Client: What is the target, and where does the binder sit?

Consultant: It is XerD, a bacterial tyrosine recombinase. The site is broad and largely helical, with several loops. Nothing here has been made or tested; the structures and binding effects are all predictions.

Client: Here is the target: MSKTPLNKLFFSKTRDFLDLYLTSQCNRSKYTIKSYRDALSIFRRYITEEKYFSIKNFKFDDCTREFVLDFMVYMQSKNYAKTTCNQRLAAIKAYLWYVADGEISIQQIALSVSHVPFLKEPQKKKEIISNDNLKAILAAPNNSKIGIRDTTIMVILYDTAIRLSELLDLKLSDVNLSGPTPYLRVTGKGDKERIVSITDKTVNHIKRYISYYHDKKNTVISELLFYTIINGNINRMSPGNVERIINKYANQTRQEHPDLPIHVHPHMFRRTRATNLYQSDVELELVSRILGHESTQTTRIYATPSLEMLKSAMERSAPSMPDEEPLWLGDEEELARLCGLR

And the starting 91-residue minibinder, our initial baseline: DEFEELYELFLRLRIAASLYFDDDEDEIERFLLQHFGFLYLVLRSLFFDPDSSDFAESFLSSLSDEAFSSFVEDFIEKAEDFIDDFFGDSS

This is the structural model for those sequences.
């Protein structure tokens, strides 16, 4: 009669991984956690239905590179999509690395399984606006009061790469055109502010726009940089209105620029500008800041000396202490539920 | 040093993913977790979450040299492939 300690059983940690680690420590989306749970649940069914194992006896040592390769072949034989197969493989790899913390034998297993290749997925290229098409769209509005507004909207969206919602929330007080470095104060997600520099050309467009829409002689005084007047009331411009404005100029431009994408959306200006900044070797932290990504600039979080100190301490004082582990008793379905699986 | 290079690569990866998915945070997180796995979680904790950086440091220090090299090399290869496919090679 053979007894297997719980800490050697592959599924012994799946509940902690799914319910505690991913849920509480990593603030993962519910879709991601469900996807990982489904993947491990399918793997459990595979080992019982196809490989004559059970939760009670499938050990980490049984989960070899070749075993996982067989699982990949099995899923392909069932005509699962490549994305599904890869997602399930990713869950197994992530689980093994989670368990590998402090467990040298599990580290070797996780390493071996890490070499199982993902299936090649086609990658869809996202469209940007060419330089010629960009120049044409930005030049499309005329010199009317409305044309000046429309040009300024598109110029800011491109030059600063900010989100449409951020542009529409800009206040006149957020615009600093004086001094040696003109800038916008942009408020993003979670009311977090950032400073985005603007070019002299953009400054000139904004000054011209302000002279028409925020003239002190106007009877209407708006806190918002961009606004509409409906029944005498100042309103924030709607995202839909800006989308229609951009589409109008794209349609006009397409007559002489037929390679312009069929749909031109405000986020394409952001994608195009960010791509150009990246390709121009702008500092990565600056690009990240312009885009409004959360980032710490502190290097102390990953200081190399602290890792060296930890490695040294672990090497000096790591005794091996095997513990008696409880055995799993119960049927396969009950144990699957206890492991957080189906 | 190696962690500064990993940090810069991680930033490039986040920039590329955010532009590819048009700032859809759920899709970005799903993609990064699917393709980069547990190392994505560890590096995010190390670089951007001072409250959980001790776990990340402890985990990385527990790895054998072989496991550490393989773990990091897999991340680098996949991240560079995605970044290069999205941004293309420089002219």
């Amino acid at each position: 009669m053979s007894k297997t300690p719980l800490n050697k059983l592959f599924f012994s940690k799946t509940r902690d991984f799914l319910d505690l680690y991913l849920t509480s420590q990593c603030n993962r989306s519910k879709y991601t956690i469900k996807s990982y749970r489904d993947a491990l649940s399918i793997f459990r069914r595979y080992i019982t239905e196809e490989k004559y194992f059970s939760i009670k006896n499938f050990k980490f040592d049984d989960c070899t590179r070749e075993f996982v390769l067989d699982f990949m072949v099995y899923m392909q034989s069932k005509n699962y999509a490549k994305t599904t197969c890869n997602q399930r493989l990713a869950a197994i790899k992530a689980y093994l690395w989670y368990v590998a913390d402090g467990e040298i034998s599990i580290q070797q297993i996780a390493l071996s399984v890490s070499h199982v290749p993902f299936l090649k997925e086609p990658q869809k290229k996202k469209e940007i606006i060419s330089n010629d098409n960009l120049k044409a769209i930005l030049a499309a509005p005329n010199n009317s009061k409305i044309g000046i507004r429309d040009t300024t909207i598109m110029v800011i969206l491109y030059d600063t790469a900010i989100r449409l919602s951020e542009l529409l929330d800009l206040k006149l007080s957020d615009v600093n055109l004086s001094g040696p470095t003109p800038y916008l104060r942009v408020t993003g997600k979670g009311d977090k502010e950032r400073i985005v520099s603007i070019t002299d050309k953009t400054v000139n467009h904004i000054k011209r726009y302000i002279s028409y829409y925020h003239d002190k002689k106007n009877t209407v005084i708006s806190e918002l940089l961009f606004y509409t007047i409906i029944n005498g009331n100042i309103n924030r411009m709607s995202p839909g209105n800006v989308e229609r404005i951009i589409n109008k100029y794209a349609n006009q431009t397409r007559q002489e620029h037929p390679d312009l994408p069929i749909h031109v959306h405000p986020h394409m200006f952001r994608r195009t500008r960010a791509t150009n900044l990246y390709q121009s070797d702008v500092e990565l932290e600056l690009v990240s800041r312009i885009l409004g990504h959360e980032s710490t600039q502190t290097t102390r979080i990953y200081a190399t000396p602290s890792l060296e100190m930890l490695k040294s301490a672990m090497e000096r004082s790591a005794p091996s202490m095997p513990d008696e582990e409880p055995l799993w008793l119960g049927d396969e379905e009950e144990l699957a539920r206890l492991c957080g699986l189906r | 040093d190696e962690f500064e290079e990993l940090y810069e690569l991680f930033l490039r990866l986040r920039i590329a993913a955010s532009l590819y998915f048009d700032d859809d945070e759920d899709e970005i997180e799903r993609f990064l977790l699917q393709h980069f796995g547990f190392l994505y979680l560890v590096l995010r904790s190390l670089f951007f979450d001072p409250d959980s950086s001790d776990f990340a440091e402890s985990f990385l220090s527990s790895l054998s040299d072989e496991a550490f090299s393989s773990f990091v090399e897999d991340f680098i290869e996949k991240a560079e492939d995605f970044i290069d496919d999205f941004f293309g090679d420089s002219s």

Is the predicted effect of leucine 41 to isoleucine on affinity positive, negative or null?

Consultant: Null, so the baseline stays. In the binder's third helix, Leu41 rests against the target's Arg28. Isoleucine, equally large and nonpolar, keeps that contact and also touches Cys26, to no evident benefit.

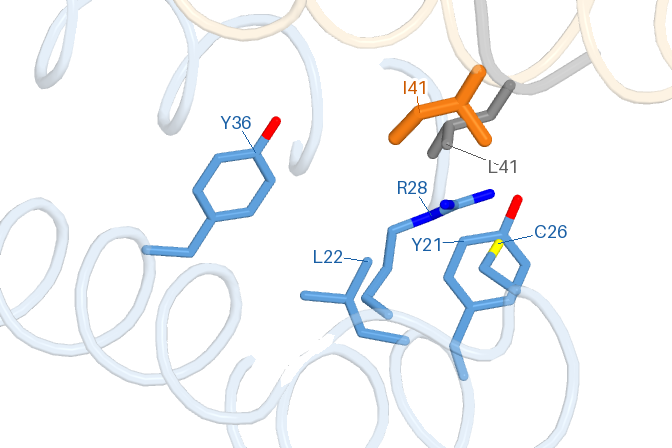
Leucine 41 to isoleucine near the target's Cys26 and Arg28, with the old side chain gray, the new one orange and target residues blue. In every panel, a dashed line is a polar contact in that particular model; only those that persist from model to model count as bonds in the text.

Client: Say whether glutamine 34 to phenylalanine raises predicted binding.

Consultant: It does, and this mutant becomes the baseline. Gln34, in the binder's second helix, only grazes the target. Phenylalanine settles against the target's Ser35, Tyr36, Gln87 and Ala90, so the large nonpolar ring probably fills space that glutamine uses poorly.

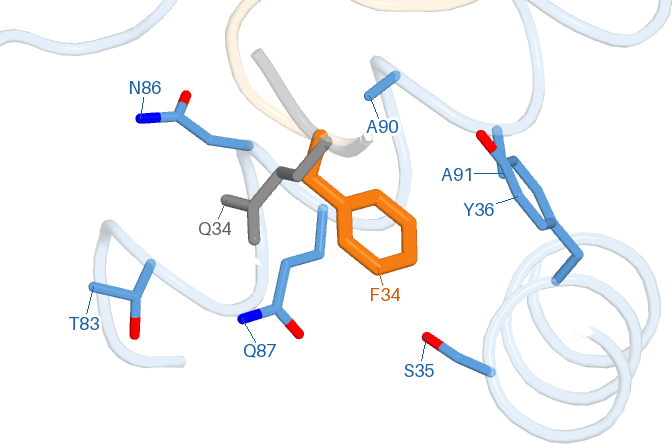
Glutamine 34 to phenylalanine among the target's Ser35, Tyr36, Gln87 and Ala90.

Client: With arginine 14 to methionine and serine 58 to aspartate, is the modelled complex more or less stable?

Consultant: Less stable, so neither is kept. Arg14, in the binder's first helix, hydrogen-bonds to the target's Ser288 and the backbone of Glu294; methionine holds no lasting contact. In the fourth helix, Ser58 brushes the target's Asp101, which an aspartate might repel. Asp58 makes no steady contact, and the binder shifts position. Either mutation could be responsible.

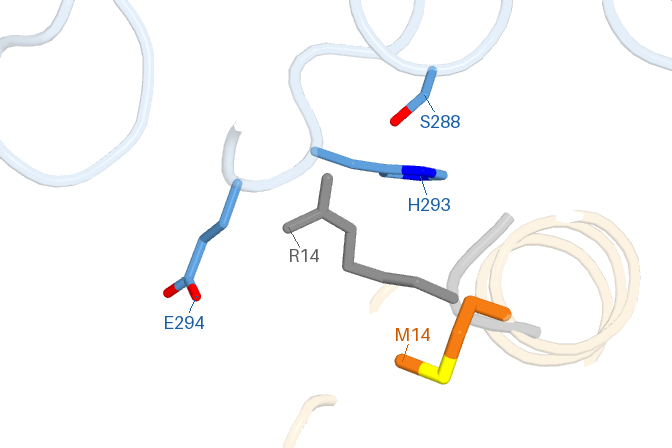
Arginine 14 to methionine beside the target's Ser288, His293 and Glu294.

Client: Do glutamate 29 to aspartate and leucine 63 to tyrosine give a stronger or weaker predicted binder?

Consultant: A weaker one, and the baseline stands. Glu29, in the binder's second helix, forms a salt bridge with the target's Arg28, while Leu63, in a loop, lies against the target's Trp97 and Gln107. Both replacements lose these contacts, and the binder moves. Aspartate may be too short, or tyrosine too bulky.

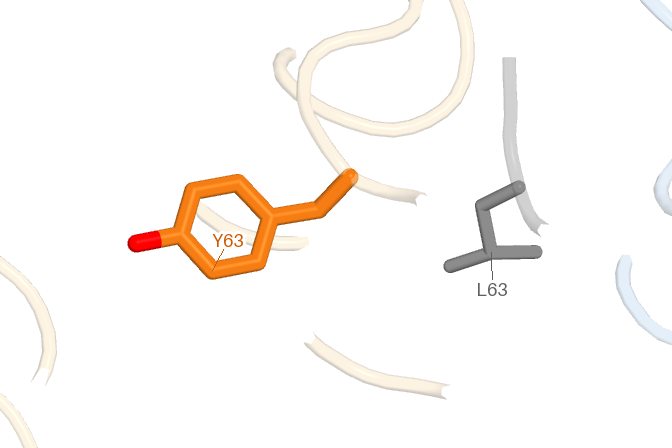
Leucine 63 to tyrosine, with the old binder laid onto the new pose and no target residue near enough to draw.

Client: Imagine the baseline with arginine 14 to glutamate and leucine 33 to aspartate. How does its expected affinity compare?

Consultant: It is much higher, and both carry forward. The binder's Leu33, in the second helix, leans on the target's Thr32 and Tyr36. Aspartate instead forms a salt bridge with Arg28 and a hydrogen bond with Tyr36, which suggests this patch suits an acid. The binder's Glu14 trades arginine's contacts for a hydrogen bond to the target's Ser295. The mutations arrive together, so they share the credit.

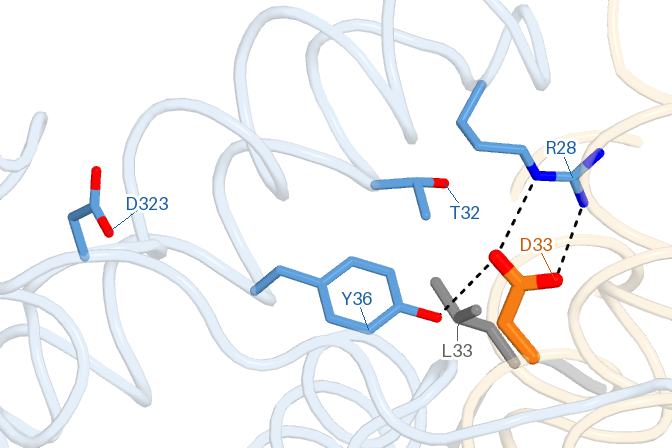
Leucine 33 to aspartate beside the target's Arg28, Thr32 and Tyr36.

Client: Choose a predicted label for leucine 41 to isoleucine on this baseline: beneficial, detrimental or neutral.

Consultant: Neutral, and it isn't kept. The side chain exchanges the target's Arg28 for Tyr21, apparently an even trade.

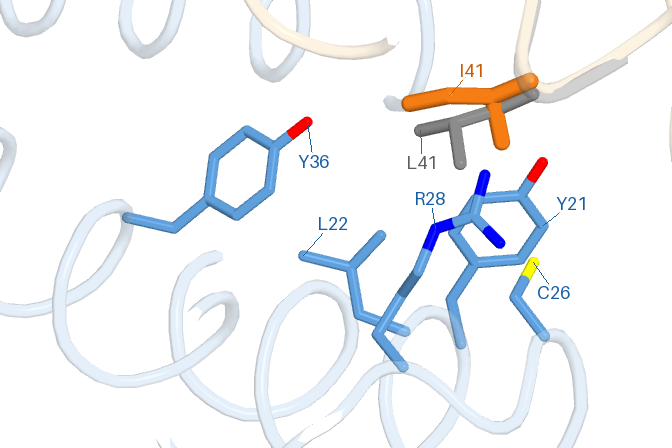
Leucine 41 to isoleucine near the target's Tyr21 and Arg28.

Client: Is the computed effect of serine 53 to arginine positive, negative or null?

Consultant: Null, so serine stays. Ser53, in the binder's fourth helix, has no steady partner. The longer arginine reaches the target's Tyr302 and hydrogen-bonds to the backbone of Ile301. Immobilizing such a flexible side chain may cost what those contacts gain.

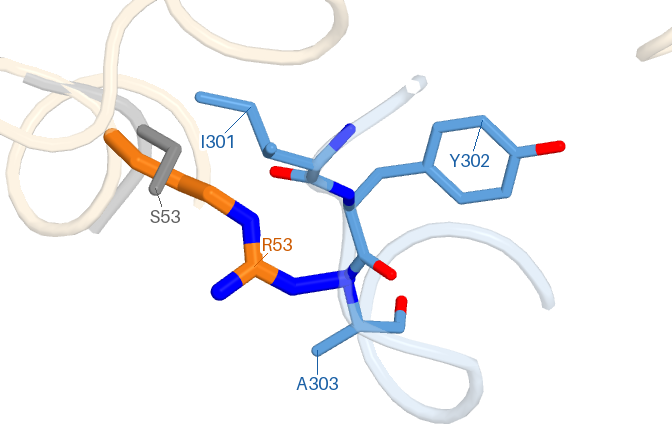
Serine 53 to arginine beside the target's Ile301 and Tyr302.

Client: Say whether aspartate 74 to glutamine with aspartate 85 to asparagine raises predicted binding.

Consultant: It does, giving a new baseline. Both remove negative charge from the binder's fifth helix. Asp74 has no lasting contact, whereas the longer glutamine hydrogen-bonds to the target's Ser114. Asn85, like the aspartate, only skims the target's Gln123. Elsewhere, the binder's Arg12 and the backbone of its Phe82 gain hydrogen bonds to the target's Tyr278 and Gln123, respectively. These bonds may explain the gain, but neither mutation is isolated.

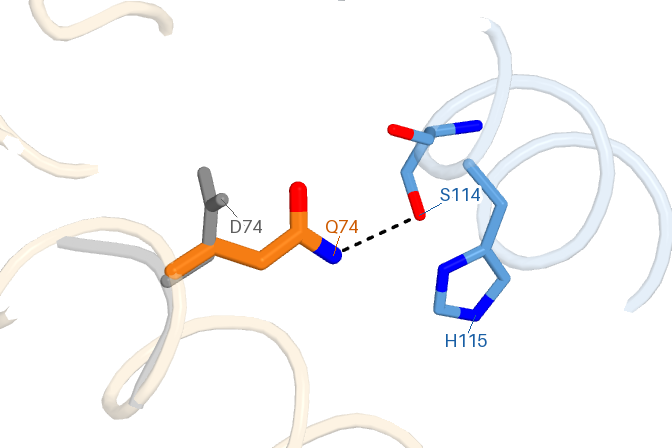
Aspartate 74 to glutamine beside the target's Ser114 and His115.

Client: With phenylalanine 38 to leucine and lysine 78 to arginine, is the modelled complex more or less stable?

Consultant: Far less stable, so both are dropped. Phe38, in the binder's third helix, nestles among the target's Tyr21, Ala94, Trp97 and Tyr98. The smaller leucine retains only Tyr21 and Trp97. In the fifth helix, Arg78 touches the target's Phe118 just as lysine does. That casts suspicion on the leucine, though this pair cannot settle it.

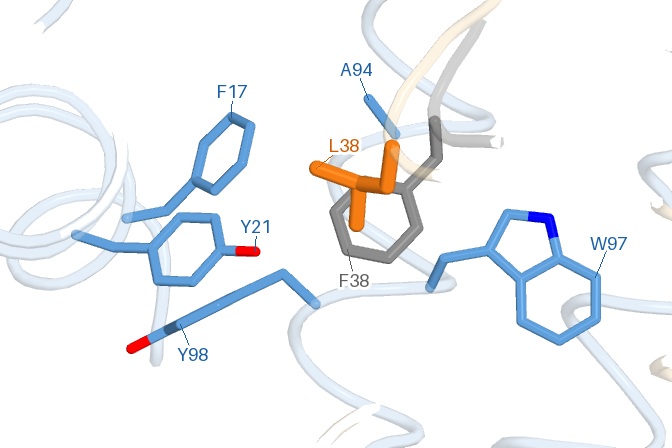
Phenylalanine 38 to leucine among the target's Tyr21, Ala94, Trp97 and Tyr98.

Client: Do glutamate 29 to serine and leucine 46 to phenylalanine give a stronger or weaker predicted binder?

Consultant: A much weaker one, and the baseline holds. The binder's Glu29 now bridges to the target's Arg28 and hydrogen-bonds to Ser29 and Thr32; short, uncharged serine loses all of this. In the binder's third helix, Leu46 touches the target's Tyr302, and phenylalanine does not. Both shorter residues at position 29 lose contact, suggesting that reach matters, but each comes with another mutation.

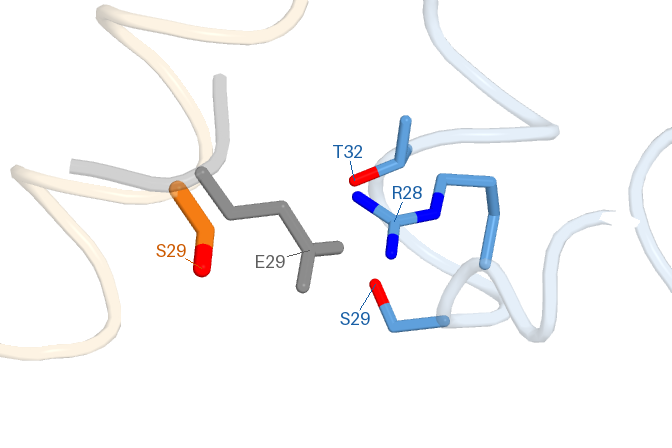
Glutamate 29 to serine beside the target's Arg28, Ser29 and Thr32.

Client: Imagine the baseline with glutamine 74 to glutamate and lysine 78 to arginine. How does its expected affinity compare?

Consultant: It is roughly unchanged, and neither is adopted. The binder's Glu74 swaps the hydrogen bond to the target's Ser114 for a salt bridge with Lys93, perhaps of similar worth. Arginine preserves lysine's positive charge and its contact with the target's Phe118.

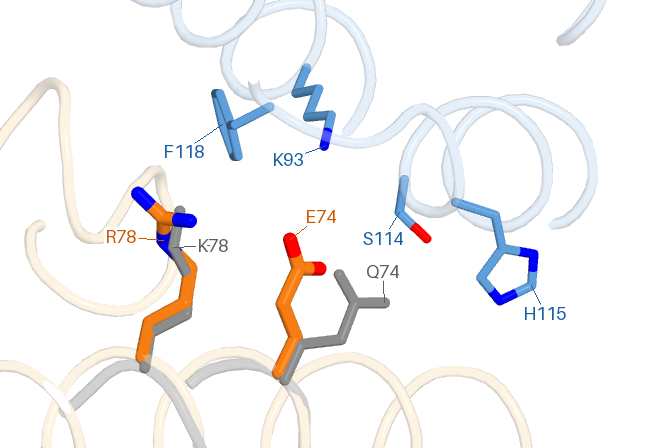
Glutamine 74 to glutamate and lysine 78 to arginine near the target's Lys93, Ser114 and Phe118.

Client: Choose a predicted label for phenylalanine 38 to leucine with leucine 41 to isoleucine: beneficial, detrimental or neutral.

Consultant: Strongly detrimental, so the baseline remains. The binder's Leu38 again misses the target's Ala94 and Tyr98. Ile41 keeps the target's Arg28 and adds Cys26, as in an earlier neutral mutant, so position 38 is the likelier cause.

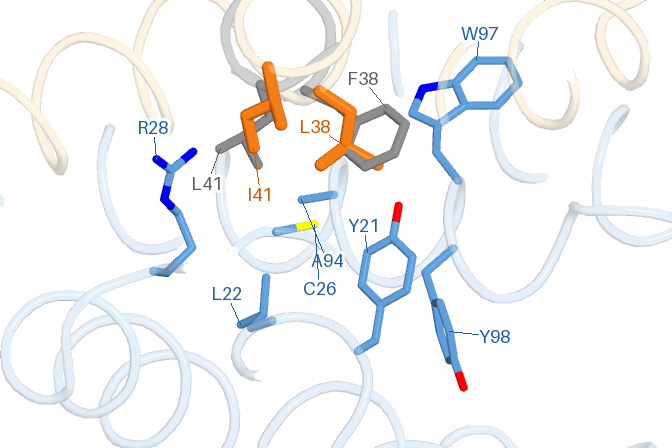
Phenylalanine 38 to leucine and leucine 41 to isoleucine near the target's Cys26, Arg28, Ala94 and Tyr98.

Client: Is the predicted effect of leucine 41 to isoleucine alone, on the current baseline, positive, negative or null?

Consultant: Null, and leucine stays. Isoleucine again moves from the target's Arg28 to Tyr21. The position seems to accept either side chain.

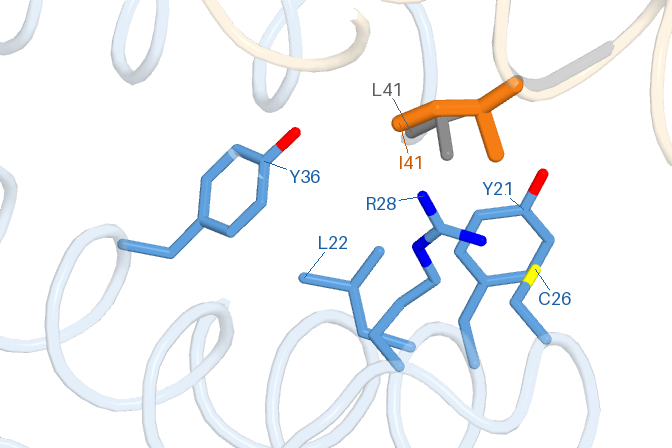
Leucine 41 to isoleucine near the target's Tyr21, Cys26 and Arg28.

Client: Say whether phenylalanine 38 to leucine alone raises predicted binding.

Consultant: It doesn't; it lowers it sharply, so phenylalanine stays. Contact with the target's Ala94 and Tyr98 disappears, as does the hydrogen bond from the binder's Asp33 to the target's Tyr36. This mutation is enough for a large loss, probably because leucine underfills an aromatic pocket.

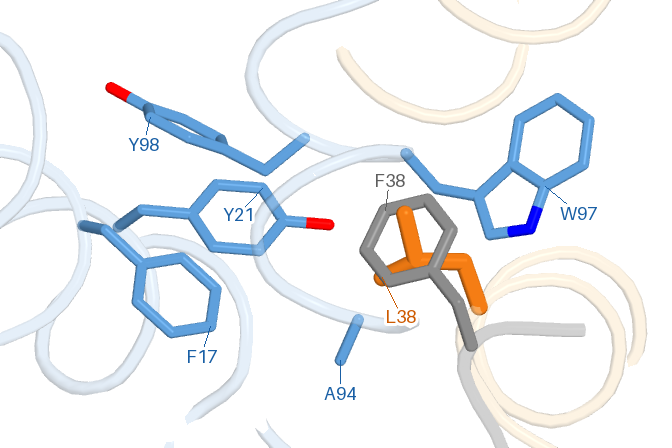
Phenylalanine 38 to leucine beside the target's Phe17, Tyr21, Ala94, Trp97 and Tyr98.

Client: Which design is best overall?

Consultant: The one carrying Glu14, Asp33, Phe34, Gln74 and Asn85, predicted to bind far better than the start: DEFEELYELFLRLEIAASLYFDDDEDEIERFLDFHFGFLYLVLRSLFFDPDSSDFAESFLSSLSDEAFSSFVEQFIEKAEDFIDNFFGDSS

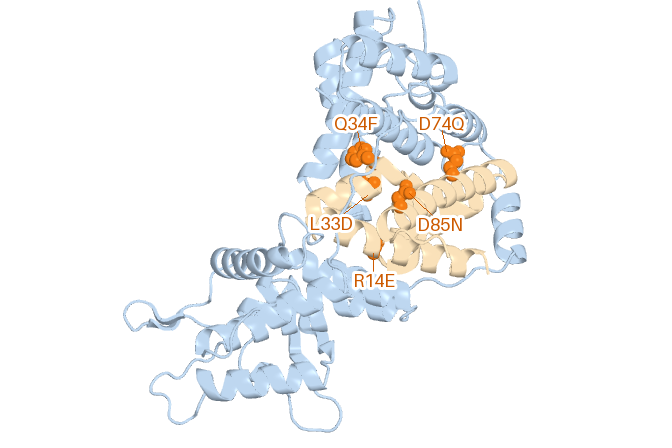
The whole final complex, with the target pale blue, the binder pale orange and side chains that differ from the start as orange spheres.

Client: What does this target want from a binder?

Consultant: The predictions most clearly favor phenylalanine at binder position 38, in the target's Tyr21, Trp97 and Tyr98 pocket, and at 34, against Tyr36 and Ala90. With less certainty, since these come from paired mutations, they favor the acids Glu29 and Asp33 facing the target's Arg28, Glu14 near its Ser295, and Gln74 together with Asn85.

The binder's Ile15, Leu19 and Phe87 also supply nonpolar contacts, and its Asp22, Asp23 and Glu25 pair with positive target residues, though none is varied. Positions 41, 53, 74 and 78 tolerate the alternatives tried, without gain. Above all, the predictions argue against shrinking Phe38 to leucine and, more tentatively, against shortening Glu29, enlarging Leu46 or Leu63, or pairing Met14 with Asp58.